# Substitutions in a nanobody against a Flavobacteriales Rieske domain

The surface covered by this nanobody is a patch of strands and loops on a Rieske domain-containing protein from Flavobacteriales. It mixes aromatic, aliphatic and charged side chains with a cysteine-bearing acidic loop.

Target sequence: MLALIFGNLKSFRGWKLLVFFSTIHLLLSNCKASEQHMVPNVVVDELIYLNLPSSAPLQSPGGWIYHPGGFRGLLIYRAFFNGNADDFRAFDRTCPNHVNQSCGRVSVLTDNVMTACECDSALFVLFDGTPAAGNRSQPLRQYRVQFFGNSIRVFN

Starting nanobody: EVQLVESGGGLVQPGGSLTLSCAASGFTFSGYIMAWYRQAPGKKRELVAGINSGSYAAYMDSVKGRFTISRDNAKNSVYLQMNSLRAEDTAVYYCAANSPDSPTKNYWGQGTLVTVSS

In silico complex, binder last:
């Protein structure tokens, strides 16, 4: 409970104080960082076994899979084959500019290099989730990866 | 059987124009992302332009302003209008179809050759 001076705002002065605090809140909100990610940070904690048939593409550098989880699904990519967590990239499939639309999901294109938003064809690079070709979106939301040899943990 | 059949390639002078067509069959065309790729001699295949099911297009910087991708869902076809052609546009051009739900349902055409030469 905020300390509203003895916790009582029944007076005429209490009303003006509430209006004052509301105004200050609006002014302070103006400085919020524009770098907040538009894709909601939902709980992600997925254990993915690399030796299963569904994970076979992750046994080669350049391989990728879709996986359940996150806001609109996960996109798991293995960029290198060095045998550590830095081999892997994990992204939310949600297009940052289309969070409120069901089409707001990226799909990996047939070249296995680019992804495209199903809403507007906005392009993102699979390697690092960054926008491409004049796309002015935020990068794809990225998740952390731990590597355990035969499995990875994808989490936030 | 899925087929993507490109046509419209040929020899054209620098500064000229050419329209490529890709006729699709064997899948639900209207739900797929369609794209044009090209492969120049000695180079890797690269994306040129893509178009989603709602006809929103994206272009690589090398062709933006010169090339236009479009689709006609009634004819199951995708097109690439190429204007202001340059020698560096010489390549085999491939139509591609991408499923948003499954990587095993991505398809390539056979390619059509475009040669830009004086």
């Amino acid at each position: 409970m905020l300390a509203l001076i003895f916790g009582n705002l029944k007076s005429f002065r209490g009303w003006k104080l509430l209006v004052f605090f509301s105004t200050i809140h609006l002014l302070l909100s103006n400085c919020k960082a524009s770098e907040q990610h538009m894709v909601p940070n939902v709980v992600v904690d997925e254990l993915i076994y690399l030796n299963l048939p569904s994970s076979a593409p992750l046994q080669s550098p350049g391989g990728w899979i879709y996986h359940p989880g996150g806001f609109r699904g996960l996109l798991i990519y293995r960029a290198f084959f060095n045998g550590n967590a830095d081999d892997f990239r994990a992204f939310d499939r949600t297009c940052p500019n289309h969070v409120n639309q069901s089409c707001g999901r990226v799909s990996v294109l047939t070249d296995n290099v680019m992804t495209a938003c199903e809403c507007d064809s906005a392009l993102f690079v699979l390697f690092d989730g960054t926008p491409a070709a004049g796309n002015r979106s935020q990068p794809l939301r990225q998740y952390r990866v731990q590597f355990f040899g035969n499995s990875i943990r994808v989490f936030n | 059987e899925v087929q993507l059949v490109e046509s419209g390639g040929g020899l054209v002078q620098p500064g000229g124009s050419l329209t490529l067509s890709c006729a699709a069959s064997g899948f639900t065309f209207s739900g797929y992302i369609m794209a044009w790729y090209r492969q120049a001699p000695g180079k890797k295949r690269e994306l040129v332009a893509g178009i989603n099911s709602g006809s929103y297009a994206a272009y690589m910087d090398s062709v933006k302003g010169r090339f236009t991708i479009s689709r006609d869902n009634a004819k199951n076809s995708v097109y690439l209008q190429m204007n202001s052609l340059r020698a560096e546009d010489t390549a085999v051009y491939y139509c591609a179809a991408n499923s948003p739900d499954s990587p095993t349902k991505n398809y390539w055409g056979q390619g059509t050759l475009v040669t830009v030469s004086s």

Each candidate added one substitution to the baseline, the best design up to that point. All structures and outcomes came from computation, and none from experiment. Residues are numbered sequentially along each chain, without an antibody numbering scheme.

## Ala97Val

Ala97, in the binder's CDR3, only grazed target Thr110. The Ala97Val variant was predicted to bind less tightly than the baseline. It could not be placed reliably on the target; a branched side chain may have disturbed the base of CDR3.

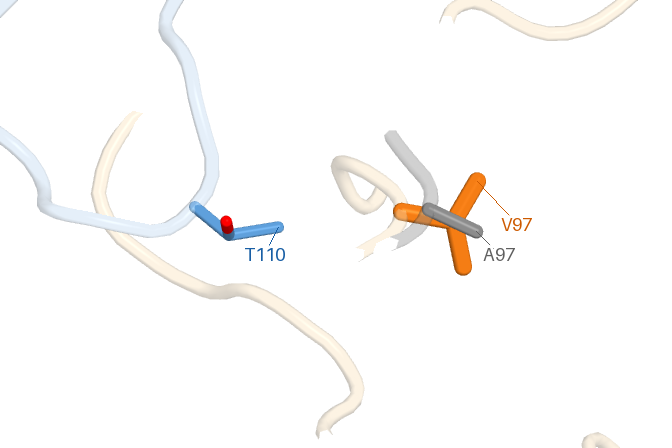
Ala97Val on the earlier pose, with the old side chain gray, the new one orange and target Thr110 blue. Here and below, any dashes link polar atoms that lie close in one sampled model; some don't hold up in repeat predictions, and the text doesn't count them.

## Ser102Asp

Binder Ser102, also in CDR3, had no consistent partner on the target. Ser102Asp was modelled as a regression from the baseline. No dependable pose emerged, and the contacts did not explain the loss.

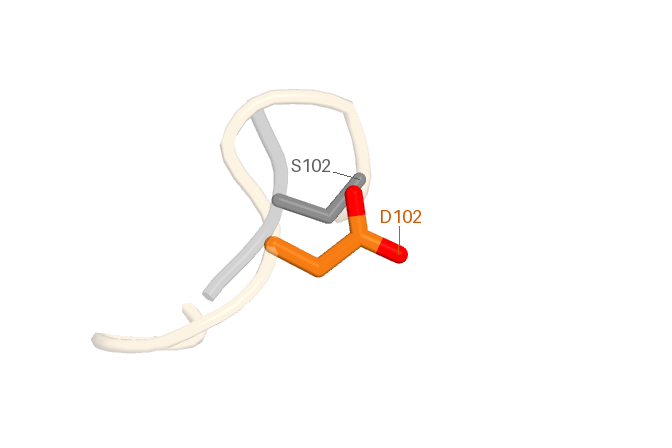
Ser102Asp on the earlier pose, with no target residue close enough to draw.

## Asn106Ile

The binder's CDR3 residue Asn106 rested against target Thr110. There was reason to expect that Asn106Ile made binding weaker. The variant's placement was uncertain, but an amide may suit this polar target loop better than a branched hydrocarbon.

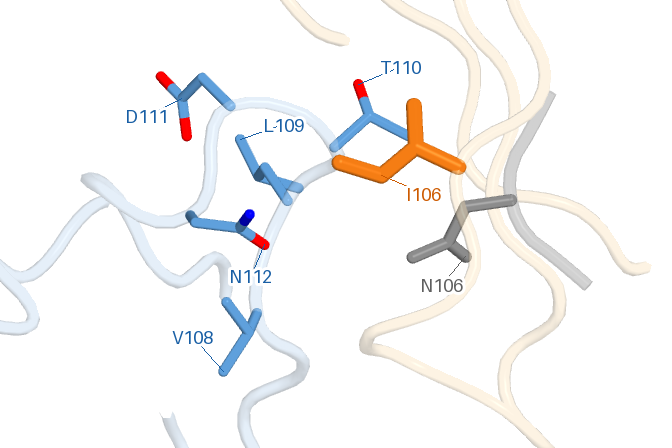
Asn106Ile on the earlier pose, beside target Val108 through Asn112.

## Asn52Ser

In CDR2, binder Asn52 hydrogen-bonded to the backbone of target Glu118 and Cys119, while its own backbone bonded to target Ser121. With Asn52Ser, binding was expected to increase, and this candidate became the baseline.

Serine kept the Cys119 and Ser121 bonds. Binder Ile33 now met target Ala116 and Glu118, and binder Tyr37 bonded to target Asp111, although binder Ala96 lost target Thr110 and binder Asn98 lost its bond to target Val108. The shorter side chain probably let neighboring residues settle closer to the target.

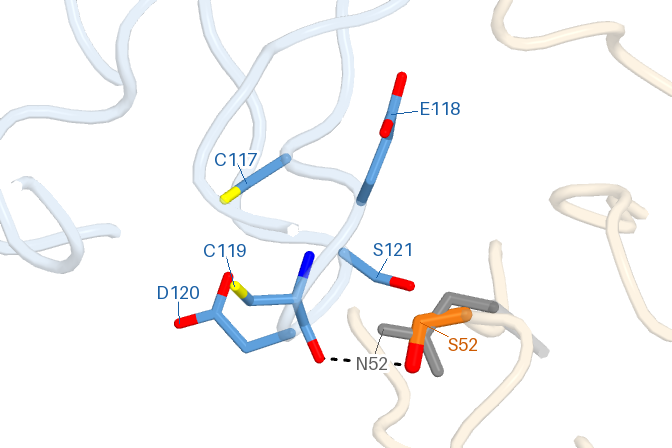
Asn52Ser beside target Cys117 through Ser121.

## Ile33His

Binder Ile33, in CDR1, lay against target Ala116 and Glu118. Carrying Ile33His, the modelled complex appeared more stable than the baseline, and the substitution was kept.

Histidine touched target Leu109 and Ala116 and hydrogen-bonded to Ser121. Binder Ala96 regained target Thr110, while binder Asn98 exchanged its bonds to Thr110 for one to the target's Val108 backbone. The imidazole ring likely suited this mixed patch by offering both a flat packing face and a polar edge.

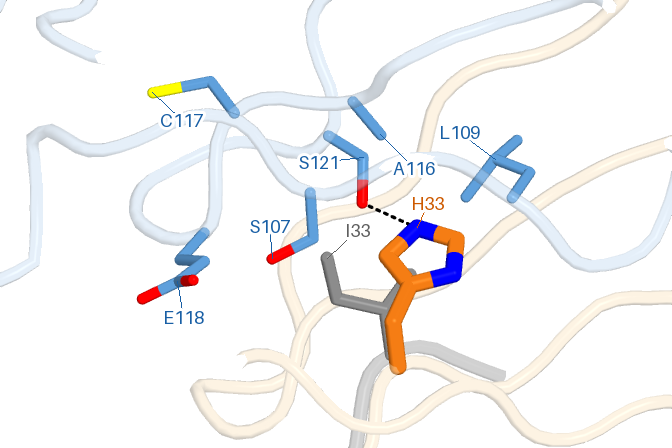
Ile33His among target Leu109, Ala116, Glu118 and Ser121.

## Gly50Asp

Gly50, in the binder's CDR2, made only glancing contact with target Ser121. For Gly50Asp, predicted binding deteriorated sharply relative to the baseline. No trustworthy pose was found; there may have been little room for a side chain, especially a charged one that must shed water.

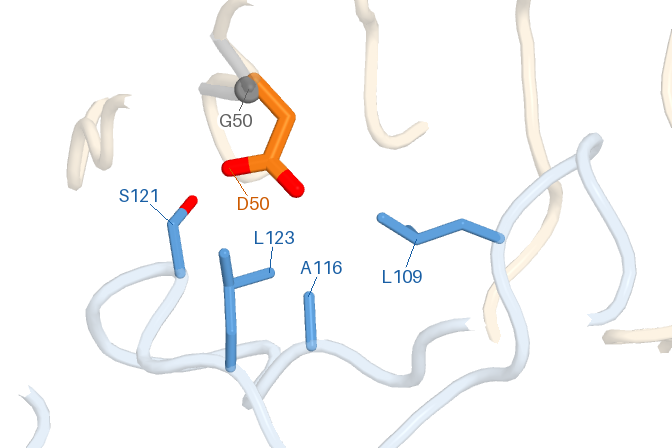
Gly50Asp on the earlier pose, near target Leu109, Ala116, Ser121 and Leu123.

## Tyr56Gly

Binder Tyr56, in CDR2, leaned on target Cys119 and Asp120 and bonded through its backbone to Ser121. The Tyr56Gly variant was predicted to bind more tightly than the baseline and replaced it.

The backbone bond survived removal of the ring, and binder Ser52 re-formed a bond to the target's Cys119 backbone. Less bulk or greater backbone freedom may have helped CDR2 fit the acidic loop.

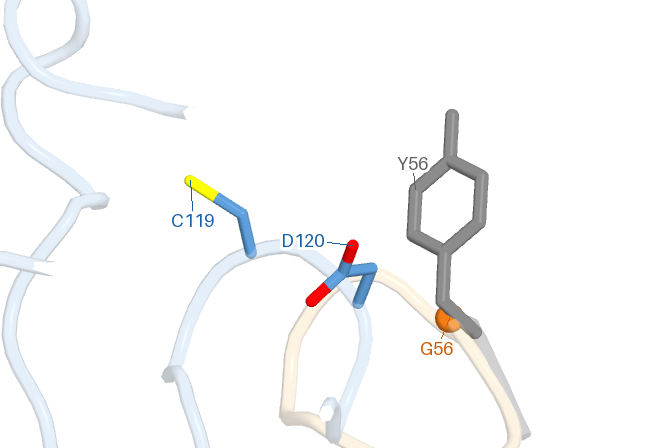
Tyr56Gly beside target Cys119 and Asp120.

## Pro103Leu

In CDR3, binder Pro103 sat against target Trp64 and Tyr66. Pro103Leu was computed to be a step back from the baseline.

Leucine found no lasting contact. Binder Pro100 also left target Glu118, and binder Asp101 lost its salt bridge to target Arg105. Proline's rigid ring probably shaped the loop as well as fitting the aromatic patch.

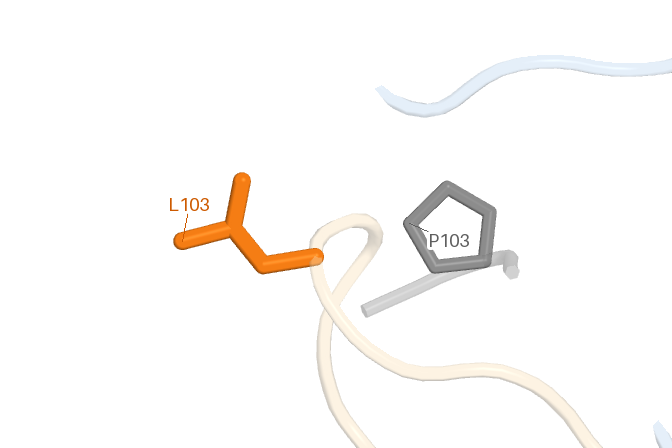
Pro103Leu with the old binder laid onto the new pose and no target residue close enough to draw.

## Ser52Leu

Binder Ser52 nestled against target Glu118, bonding to the Glu118 and Cys119 backbone and, through its own backbone, to Ser121. There was reason to expect much weaker binding with Ser52Leu. The pose was unreliable, but leucine plausibly crowded the loop's polar backbone without offering a side-chain hydrogen bond.

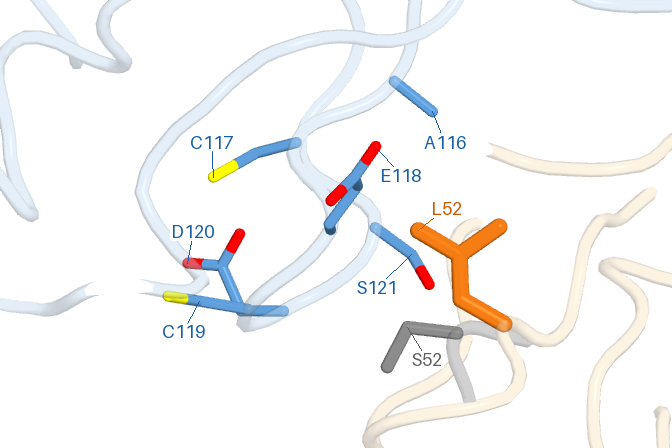
Ser52Leu beside target Ala116 through Ser121.

## Ser52Tyr

Ser52Tyr put an aromatic ring where the binder's serine had bonded to the target's Glu118 and Cys119 backbone. Binding was expected to decrease relative to the baseline.

Tyrosine contacted target Ala116, Cys117 and Glu118, bonded to Ser107 and kept the backbone bond to Ser121. Binder His33, however, lost target Ala116 and Ser121. The ring apparently displaced its neighbor, with its new contacts perhaps explaining why it cost less than leucine.

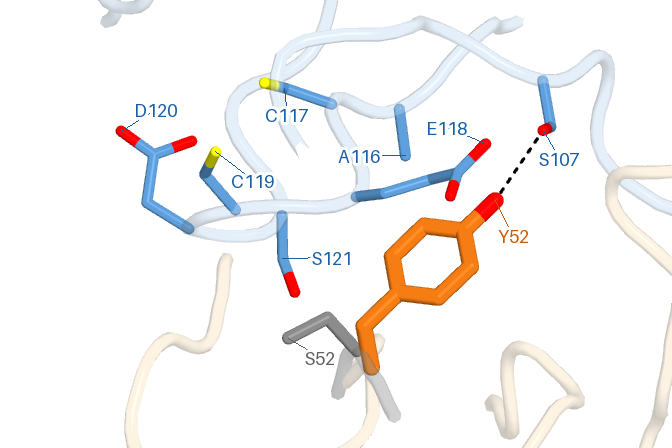
Ser52Tyr with target Ser107 and Ala116 through Ser121.

## Ser52Gly

Ser52Gly removed the same binder side chain from beside target Glu118 and Cys119. The modelled complex appeared about as stable as the baseline, so serine stayed.

Glycine only skimmed the loop, but new backbone-to-backbone bonds joined binder Ser53 and Gly54 to target Glu118, and binder Gly56 to target Cys119. These seemingly offset the losses, which included binder Gly56, Lys64 and Pro100 parting from target Ser121, Ala133 and Glu118, respectively.

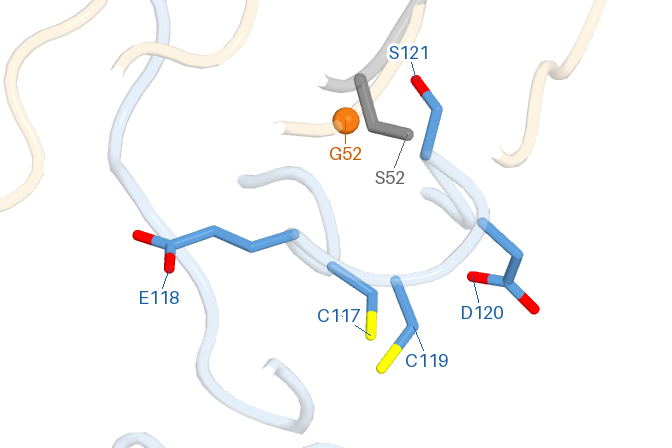
Ser52Gly beside target Cys117 through Ser121.

## Ala57Leu

Binder Ala57, in CDR2, lightly brushed target Asp120 and Ser121. With Ala57Leu, predicted binding deteriorated greatly. Leucine made the same marginal contacts, so these left the outcome unexplained.

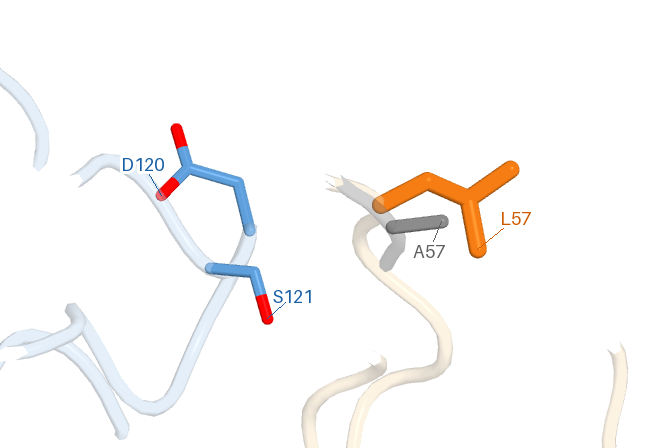
Ala57Leu near target Asp120 and Ser121.

## Gly50Arg

Gly50Arg added a long, positive side chain where the binder's glycine had just reached target Ser121. The variant was predicted to bind far less tightly than the baseline.

Arginine lay against target Leu109 and Ala116 and bonded to Ser121. Binder His33 lost those very interactions and touched target Glu118 instead. Together with the aspartate result, this suggested that glycine left space that histidine needed.

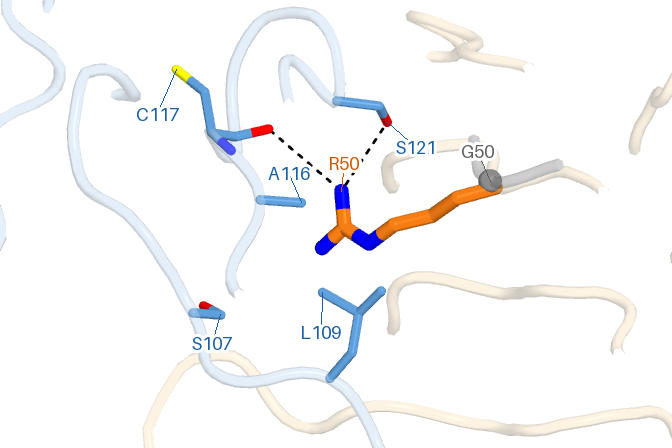
Gly50Arg among target Leu109, Ala116 and Ser121.

## Ala97Asp

In this baseline, the backbone of binder Ala97 hydrogen-bonded to target Thr110. Ala97Asp was modelled as a large regression. The nanobody adopted a different pose, in which aspartate scarcely reached Thr110. As with valine, a larger side chain may have unsettled the base of CDR3.

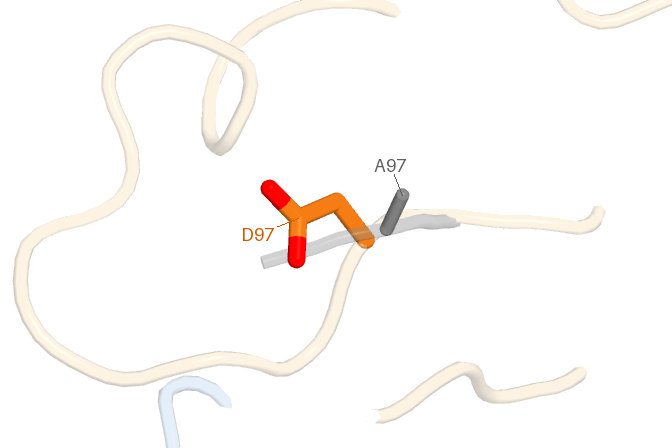
Ala97Asp with the old binder laid onto the new pose and no target residue near enough to draw.

## Ala96Leu

Binder Ala96, at the start of CDR3, sat against target Thr110. There was reason to expect that Ala96Leu made binding far weaker. No convincing pose resulted, possibly because leucine filled the space that Thr110 had occupied.

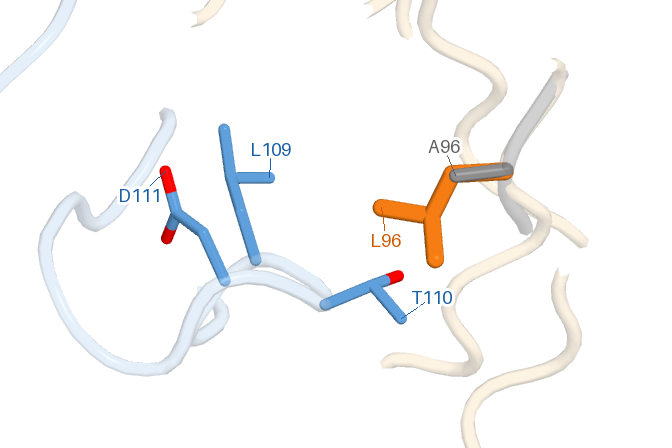
Ala96Leu on the earlier pose, beside target Leu109, Thr110 and Asp111.

## His33Ile

His33Ile restored the binder's original residue where histidine had touched target Leu109 and Ala116 and bonded to Ser121. Binding was expected to fall steeply relative to the baseline.

Isoleucine contacted target Ala116 and Glu118 but lacked the Leu109 contact and the Ser121 bond. This supported the inference that the position benefits from combining packing with polarity.

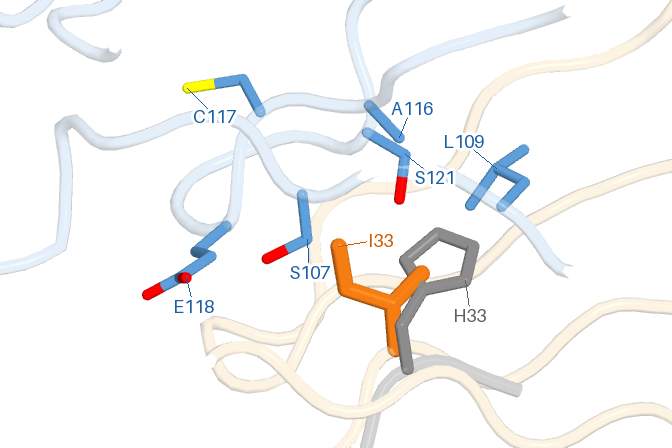
His33Ile among target Leu109, Ala116, Glu118 and Ser121.

## Asn52Ser, Ile33His and Tyr56Gly together

The best design carried these three substitutions. Its interface was modelled with confidence, and its predicted binding was far better than that of the starting nanobody.

Final nanobody: EVQLVESGGGLVQPGGSLTLSCAASGFTFSGYHMAWYRQAPGKKRELVAGISSGSGAAYMDSVKGRFTISRDNAKNSVYLQMNSLRAEDTAVYYCAANSPDSPTKNYWGQGTLVTVSS

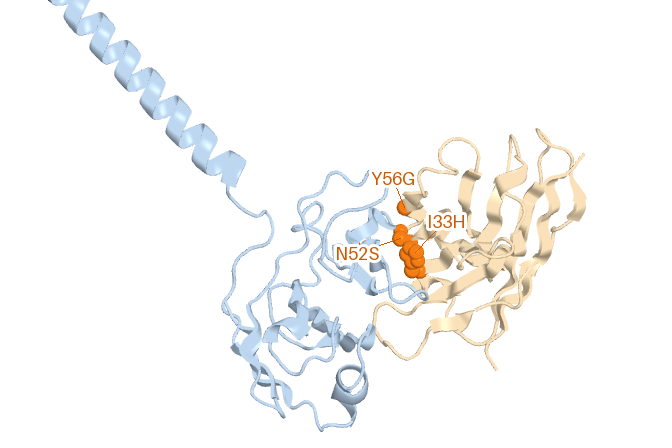
The final complex, with the target pale blue, the binder pale orange and the side chains changed from the start as orange spheres.

## What the predictions favored

Around the target's Leu109, Ala116 and Ser121, the predictions favored a binder ring able to pack and hydrogen-bond, His33, with Gly50 leaving it room. Along the target's acidic loop, they favored small binder residues and hydrogen bonds involving backbone: serine or glycine at 52, glycine at 56 and alanine at 57.

In CDR3, they favored keeping the small Ala96 and Ala97 and the polar Asn106 around target Thr110, and the rigid Pro103 against target Trp64 and Tyr66. Binder Asn98, Pro100 and the salt-bridging Asp101 also carried the modelled interface, with framework Tyr37, Leu47 and Trp108, although none was varied.

The changes to avoid in the binder, according to these predictions, were added bulk at 52, 57, 96 or 97, charged side chains at 50, aspartate at 102, and branched aliphatic replacements at 33, 103 or 106. Extra contacts were a poor trade when they came at the expense of His33.